The target is Carrier domain-containing protein: MNSSTPPSAPATTDLIANLLVDKFQVDRADISTDTPMTDLLTDSLMVVEMAITLKDELGVSTTEDELRQLTFGAFAARIDQRRIG

The starting antibody Fv, with its heavy chain (HC) and light chain (LC) each numbered sequentially: VH: QVQLPESGPRLVKPSETLSLTCSVSGESINRRSHLWTWIRQHPGKGLEWIGNIYYNGRTYYSPSLKTRLTISIDTSKNQFYLRLNSATAADTAVYYCARLNVSEDDDGSFHIGMDVWGQGTTVTVSS VL: DIVMTQSPLSLPVTPGEPASISCRSSQSLDEIFDYIYLDWYLQKPGQSPQLLIYLLSNRASGVPDRFSGSGSGTYFTLKISRVEAEDVGVYYCMQIYRYPYTFGQGTKVEIK

Modelled complex:
């Protein structure tokens, strides 16, 4: 049992939220820790574009399942653990 | 059959606004699987991507045109538009609209490509 | 921007013979969700472009099986196993991996 599953670092959470708002025109008010990612990336092209954007901006590879099945908070925490630097 | 006729003035004077309409027939423009695209082709040259507009109004623009470019969509008229301000002779081209289709087949196979194109309209920017 | 460079720019062909067109990208087109985001278009004389190959190697509807696409990284190839007269026109590769989307400069295929 891992009692220390970290929350997303504030920088990573903010970076991903900023990408969603700035690049994908998601309403900032719709983004919270418990928001399902499927509510933010509502179609297959947005999912593909987000995967490419995360590789470009954060140097992180992601899976389609992560982008569709996690909450924003869980997703951001997973990405934070993968970042180089 | 889906068709994408382009329309607008064929002659534009320098410094004026180049304005084109793409009318989508045979399907609704308001679909999550489709982006609506402008492409141009200068005389004797290759293809240049201008920009996309998504069904929800999200846009991506070519950086070389971004400061002069507006692409917009009107779902009630089933049309999308190109406005390019401050036209110069360098904007003389054939302008195409195209559907960028993003879809999955029944077997889960993914598709992404411009599978429907308009006939193209020639716009000349000249005194 | 990702620059797409095609070779050759002009390709005279004899009907019945194979043909090959290459396309090189200035940056790697990485595989995302098991796909490479590169398309091929054909513009026949006097016509609008038409989709030929999507996502590297998939033929668009109605495209004959003599057309095939392949490649990885920065180097991609369109092959025509046996050229026919109807295959004349200008072939463009296009990356749809990163905005801005970019085309190669085109390869004109014509009967010699």
């Amino acid at each position: 049992m891992n009692s220390s599953t970290p929350p997303s670092a504030p920088a990573t959470t903010d970076l991903i939220a900023n990408l969603l708002v700035d690049k994908f025109q998601v309403d900032r008010a719709d983004i919270s820790t418990d928001t399902p990612m499927t509510d933010l990336l509502t179609d297959s092209l947005m999912v593909v574009e987000m995967a490419i954007t995360l590789k470009d901006e954060l140097g992180v590879s992601t899976t389609e399942d992560e982008l569709r099945q996690l909450t924003f908070g869980a997703f951001a925490a997973r990405i934070d653990q993968r970042r180089i630097g | 059959q889906v068709q994408l006729p382009e329309s607008g003035p064929r002659l534009v004077k320098p410094s004026e606004t180049l304005s084109l309409t793409c009318s989508v027939s045979g399907e609704s423009i308001n679909r999550r699987s489709h982006l609506w695209t402008w492409i141009r082709q200068h005389p004797g040259k290759g293809l240049e991507w201008i920009g996309n507009i998504y069904y929800n109004g999200r846009t991506y623009y070519s950086p070389s045109l971004k400061t002069r470019l507006t692409i917009s969509i009107d779902t009630s008229k089933n049309q999308f538009y190109l406005r390019l301000n401050s036209a110069t002779a360098a904007d003389t081209a054939v302008y195409y609209c195209a559907r960028l289709n993003v879809s999955e087949d029944d077997d889960g196979s993914f598709h992404i490509g411009m599978d429907v194109w308009g006939q193209g309209t020639t716009v000349t920017v000249s005194s | 921007d990702i620059v797409m460079t095609q070779s050759p720019l002009s390709l005279p062909v004899t009907p019945g013979e194979p043909a090959s067109i290459s396309c090189r990208s200035s940056q790697s087109l990485d595989e995302i969700f098991d796909y490479i985001y590169l398309d091929w278009y054909l513009q026949k004389p006097g016509q609008s472009p038409q989709l030929l190959i999507y996502l590297l190697s998939n033929r668009a509807s109605g495209v004959p099986d003599r057309f095939s696409g392949s490649g990885s990284g920065t180097y991609f190839t369109l092959k025509i196993s046996r050229v026919e007269a109807e295959d004349v026109g200008v072939y463009y590769c296009m990356q749809i991996y990163r905005y801005p989307y970019t085309f190669g400069q085109g390869t004109k295929v014509e009967i010699k």

Every structure and every effect on binding described here is a computational prediction, not a measurement.

The first candidate has serine in place of HC Arg58 and arginine in place of LC Phe33, and it comes out far behind the starting design in the prediction. HC Arg58 lies against the target's Phe24, Gln25 and Met46 and forms a salt bridge with Glu49, while LC Phe33 rests on the target's Val47, Val48, Ala51, Thr63 and Glu64. The new complex cannot be modelled reliably. Shortening the arginine and putting a charge on a largely nonpolar patch could each be costly.

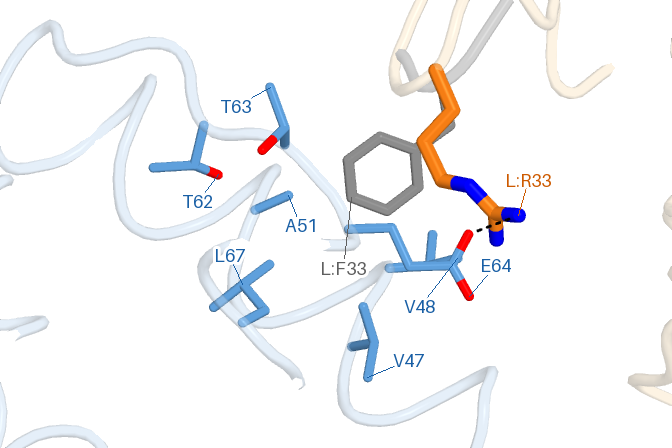
Arginine in place of LC Phe33, with the old side chain gray, the new one orange, and target residues including Val47, Val48 and Ala51 blue. Each close-up shows one of several predicted models, with close polar atoms joined by dashes; the description keeps to bonds found in a majority of the models.

With tyrosine in place of LC Ile32, the modelled interaction gets much weaker than in the starting design. The isoleucine makes a simple aliphatic contact with target Ile52. There is no trustworthy placement of the altered antibody, so it is only a guess that the larger ring lacks room against this helix.

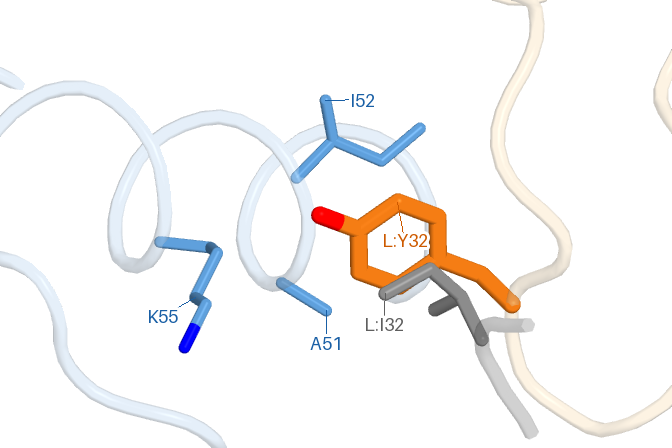
Tyrosine in place of LC Ile32, beside target Ala51, Ile52 and Lys55.

Next come proline in place of HC Ile112 and glutamate in place of LC Phe33, which together fall far behind the start in the prediction. Again the bound arrangement is uncertain. HC Ile112 only grazes target Leu45, but proline could distort CDR-H3, and the glutamate would trade aromatic packing for a negative charge near target Glu64.

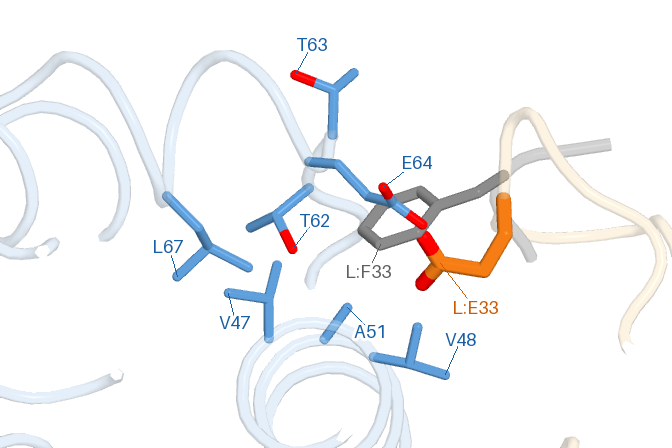
Glutamate in place of LC Phe33, with target Val47, Val48, Thr63 and Glu64.

Valine in place of LC Ile32, together with arginine in place of LC Tyr99, makes the modelled interaction stronger. The valine keeps the contact with target Ile52 and also meets Val48. In CDR-L3, where the tyrosine donates a hydrogen bond to target Glu49, the arginine forms a salt bridge with that carboxylate and also bonds to the backbone of target Lys23. Elsewhere, HC Val102 gains contact with target Asp43 and Ser44, while LC Asp30 loses its salt bridge to target Lys55. The new charge pairing is an attractive explanation, but neither substitution is tested alone. Both are carried forward in the working design.

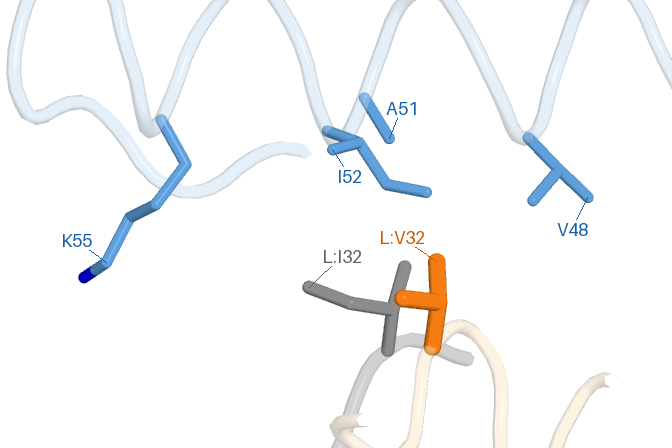
Valine in place of LC Ile32, next to target Val48, Ala51, Ile52 and Lys55.

Tyrosine in place of HC Phe110 comes out ahead of that working design in the prediction. This CDR-H3 ring sits against target Ser44, Val48 and Glu64 both before and after, and the added hydroxyl forms hydrogen bonds with Glu64 and Arg68. The gain probably comes from reaching those charged neighbours without giving up any packing. HC Tyr110 joins the working design.

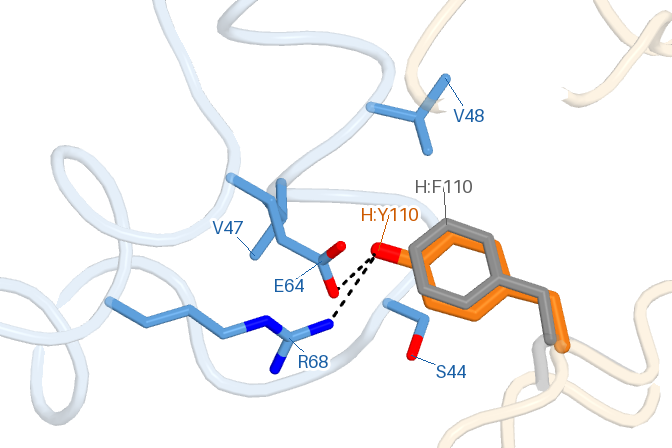
Tyrosine in place of HC Phe110, among target Ser44, Val48, Glu64 and Arg68.

Putting aspartate in place of LC Tyr37 leaves the modelled interaction much weaker than the working design's. The tyrosine, in CDR-L1, covers target Val48, which the short aspartate hardly reaches. A carboxylate is also expensive to strip of water beside a hydrophobic side chain, which likely adds to the loss.

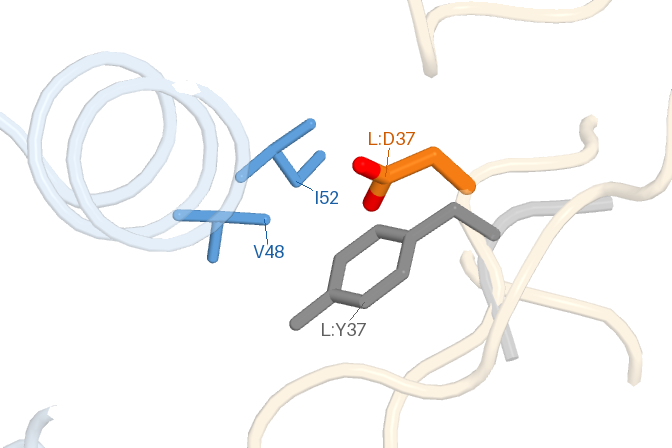
Aspartate in place of LC Tyr37, near target Val48 and Ile52.

A candidate with phenylalanine in place of both HC Tyr60 and LC Tyr97 comes out about level in the prediction and is not adopted. The ring at HC 60 extends its contact from target Phe24 to Gln25 and Met46, and the ring at LC 97 stays on target Ile52. Nearby, HC Tyr54 exchanges its hydrogen bonding to target Thr42 for a bond to Asp43. Neither of the removed hydroxyls seems essential, although opposing effects could be cancelling.

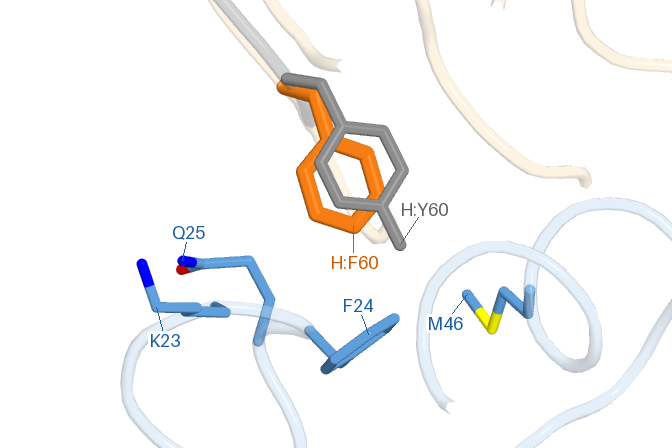
Phenylalanine in place of HC Tyr60, with target Lys23, Phe24, Gln25 and Met46.

Histidine in place of LC Phe33, combined with tyrosine in place of LC Arg99, lands far behind the working design in the prediction. The histidine hydrogen-bonds to the target backbone and still lies against Thr63 and Glu64, but it gives up the phenylalanine's hold on target Val47, Val48, Ala51 and Leu67. The tyrosine only brushes target Glu49, so the salt bridge is gone, as is the bond to target Lys23. The new polar contacts apparently cannot repay these combined losses.

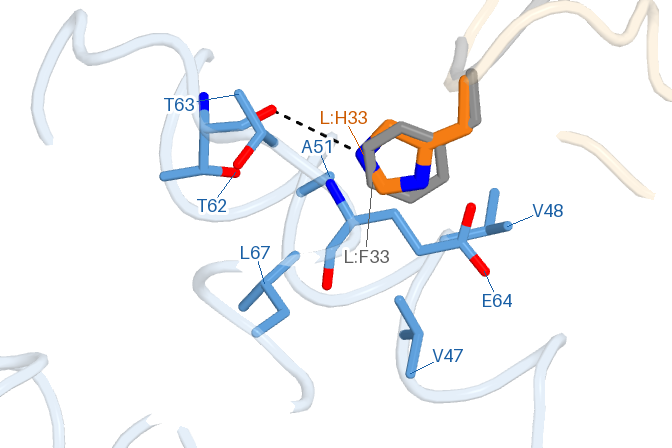
Histidine in place of LC Phe33, amid target Val48, Thr62, Thr63, Glu64 and Leu67.

With tyrosine in place of HC Glu104, the modelled interaction gets weaker. The glutamate sits close to the like charge of target Glu64, but it also hydrogen-bonds to target Ser44 and pairs with Arg68. Tyrosine replaces all of this with a hydrogen bond to Glu64, and HC Tyr110 loses its packing against target Val48. The cost may lie in the lost polar contacts or in a bulky ring disturbing its neighbours.

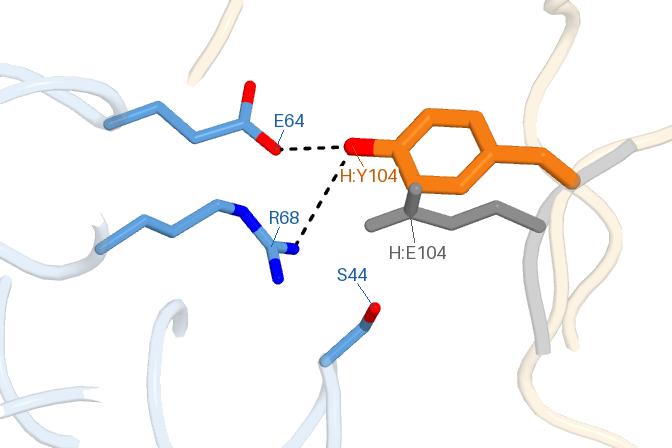
Tyrosine in place of HC Glu104, facing target Ser44, Glu64 and Arg68.

Glycine in place of HC Glu104, along with phenylalanine in place of HC Tyr60, leaves the prediction essentially unchanged, and the working design stands. HC Phe60 again spreads over target Phe24, Gln25 and Met46. The glycine keeps a hydrogen bond to target Ser44 through its backbone, while shedding both the attraction to Arg68 and the repulsion from Glu64. Those may roughly offset each other, which suggests that the lost salt bridge alone does not explain the result with tyrosine.

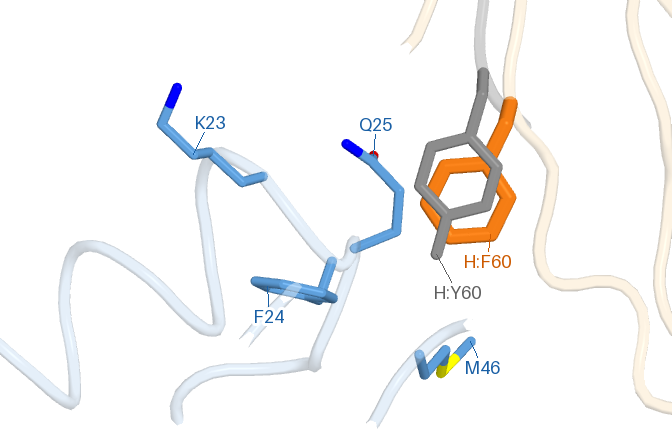
Phenylalanine in place of HC Tyr60, alongside target Phe24, Gln25 and Met46.

Another candidate carries phenylalanine in place of LC Tyr37 and tryptophan in place of LC Tyr97, and it comes out behind in the prediction. The rings still meet target Val48 and Ile52 respectively, so their own contacts do not explain the result. The effect may be indirect, since LC Ile96 loses touch with target Leu45, HC Tyr60 with target Phe24, and LC Arg99 with the backbone of target Lys23.

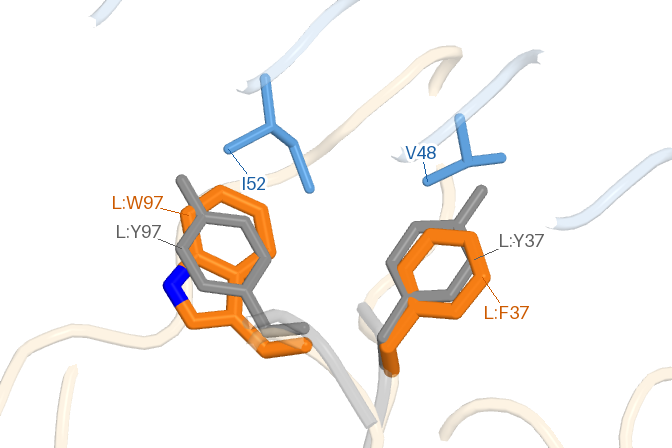
Phenylalanine in place of LC Tyr37 and tryptophan in place of LC Tyr97, by target Val48 and Ile52.

Tyrosine in place of HC Leu100 and threonine in place of LC Phe33 make the modelled interaction far weaker. The tyrosine settles against target Leu45, which the leucine scarcely reaches. The threonine, however, touches only target Val48 and Ile52 instead of the broad patch under the phenylalanine, and the antibody shifts on the target. Every candidate that removes LC Phe33 fares very badly, which points to that ring, though each also carries a second substitution.

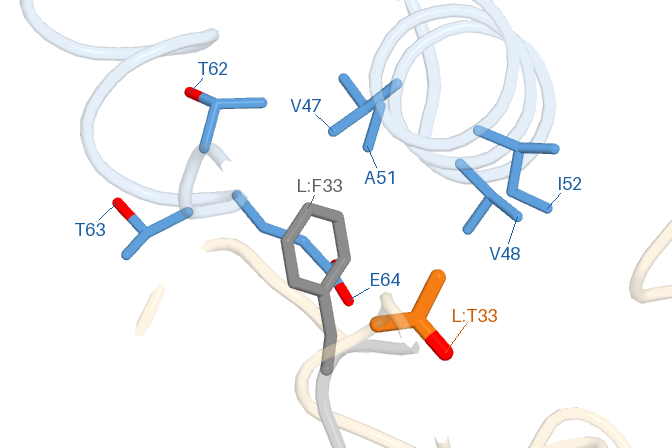
Threonine in place of LC Phe33, with target Val47, Val48, Ala51 and Ile52.

On its own, histidine in place of HC Val102 drops far behind the working design in the prediction. The valine fits against target Asp43 and Leu45. Histidine keeps Leu45 and adds a hydrogen bond to target Ser44, but HC Tyr110 loses its bond to target Glu64 and HC Tyr54 loses one to target Thr42. The larger, more polar ring probably pushes the surrounding contacts out of register.

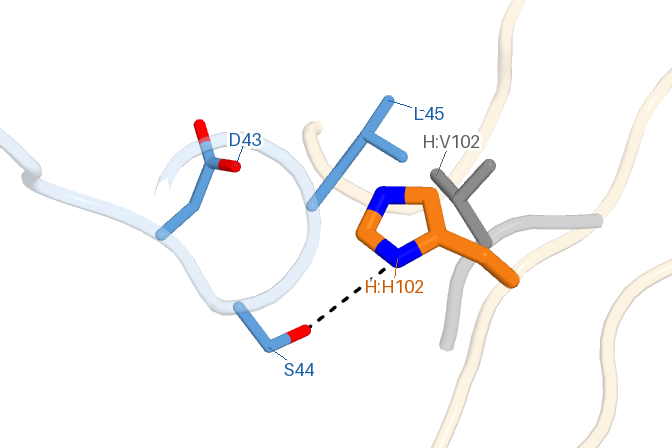
Histidine in place of HC Val102, with the old binder laid onto the new pose, near target Asp43, Ser44 and Leu45.

Alanine in place of the same HC Val102 makes little difference to the modelled interaction and is not kept. It lets go of target Leu45 but stays against Asp43, and its backbone hydrogen-bonds to that of target Ser44. Taken with the histidine, this suggests a close approach where a smaller side chain is easier to accommodate than a larger one.

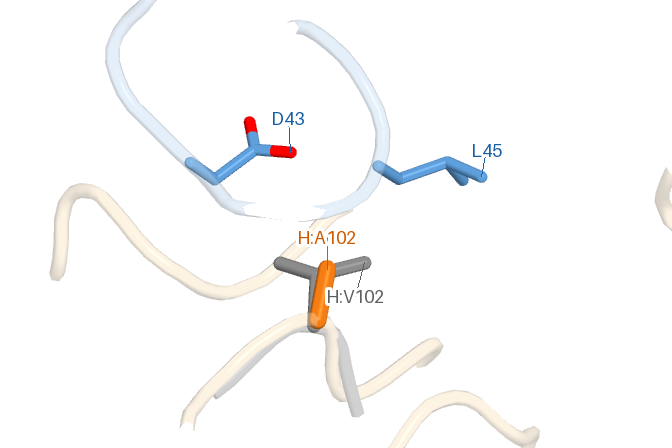
Alanine in place of HC Val102, beside target Asp43 and Leu45.

With isoleucine in place of HC Arg58, the candidate comes out behind in the prediction. In the working design this CDR-H2 arginine runs along target Gln25 and Met46 and hydrogen-bonds to target Thr42 and the backbone of Phe24. Isoleucine retains only the Gln25 contact, presumably because it has neither the reach nor the hydrogen-bond donors.

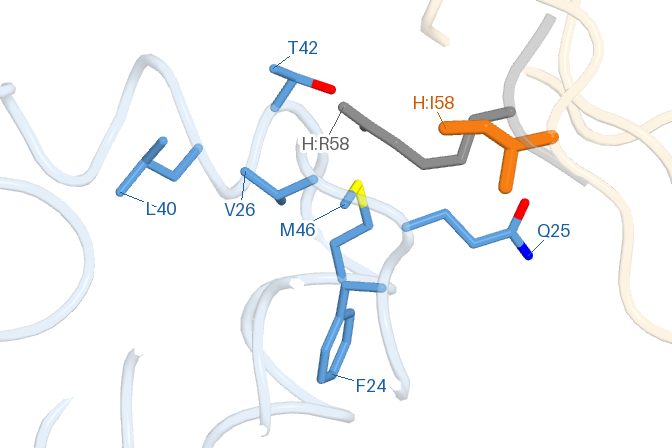
Isoleucine in place of HC Arg58, among target Phe24, Gln25, Thr42 and Met46.

The best design overall is therefore the working design, with valine in place of LC Ile32, arginine in place of LC Tyr99 and tyrosine in place of HC Phe110. It comes out far ahead of the start in the prediction, and its interface is modelled with confidence.

Its sequence is: VH: QVQLPESGPRLVKPSETLSLTCSVSGESINRRSHLWTWIRQHPGKGLEWIGNIYYNGRTYYSPSLKTRLTISIDTSKNQFYLRLNSATAADTAVYYCARLNVSEDDDGSYHIGMDVWGQGTTVTVSS VL: DIVMTQSPLSLPVTPGEPASISCRSSQSLDEVFDYIYLDWYLQKPGQSPQLLIYLLSNRASGVPDRFSGSGSGTYFTLKISRVEAEDVGVYYCMQIYRRPYTFGQGTKVEIK

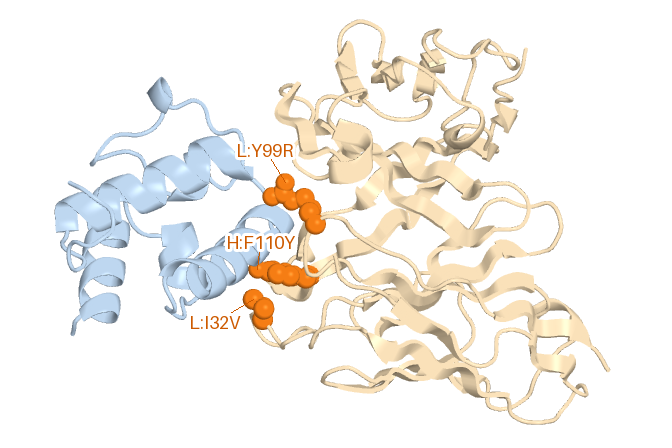
The whole final complex, with the target pale blue, the binder pale orange, and the side chains that differ from the start as orange spheres.

Against this target, the predictions favor nonpolar cover for the helical surface around Val47, Val48, Ala51 and Ile52. That means phenylalanine at LC 33, tyrosine at LC 37, a compact aliphatic residue at LC 32, and tyrosine or phenylalanine at LC 97. Around that core they favor long or polar side chains with specific partners: LC Arg99 for target Glu49, HC Arg58 for target Thr42 and the Phe24 backbone, and HC Tyr110 for target Glu64 and Arg68. LC Arg98 also pairs with target Asp56, though it is never varied. HC 102 is best kept small, while HC 60 appears to accept phenylalanine and HC 104 glycine.

The predictions disfavor bulky rings at LC 32, HC 102 and HC 104, a short acidic residue at LC 37, and a shorter side chain at HC 58. Replacing LC Phe33 also looks unwise, although that evidence comes only from paired substitutions. An added hydrogen bond seems to pay when the existing packing survives, as it does with HC Tyr110.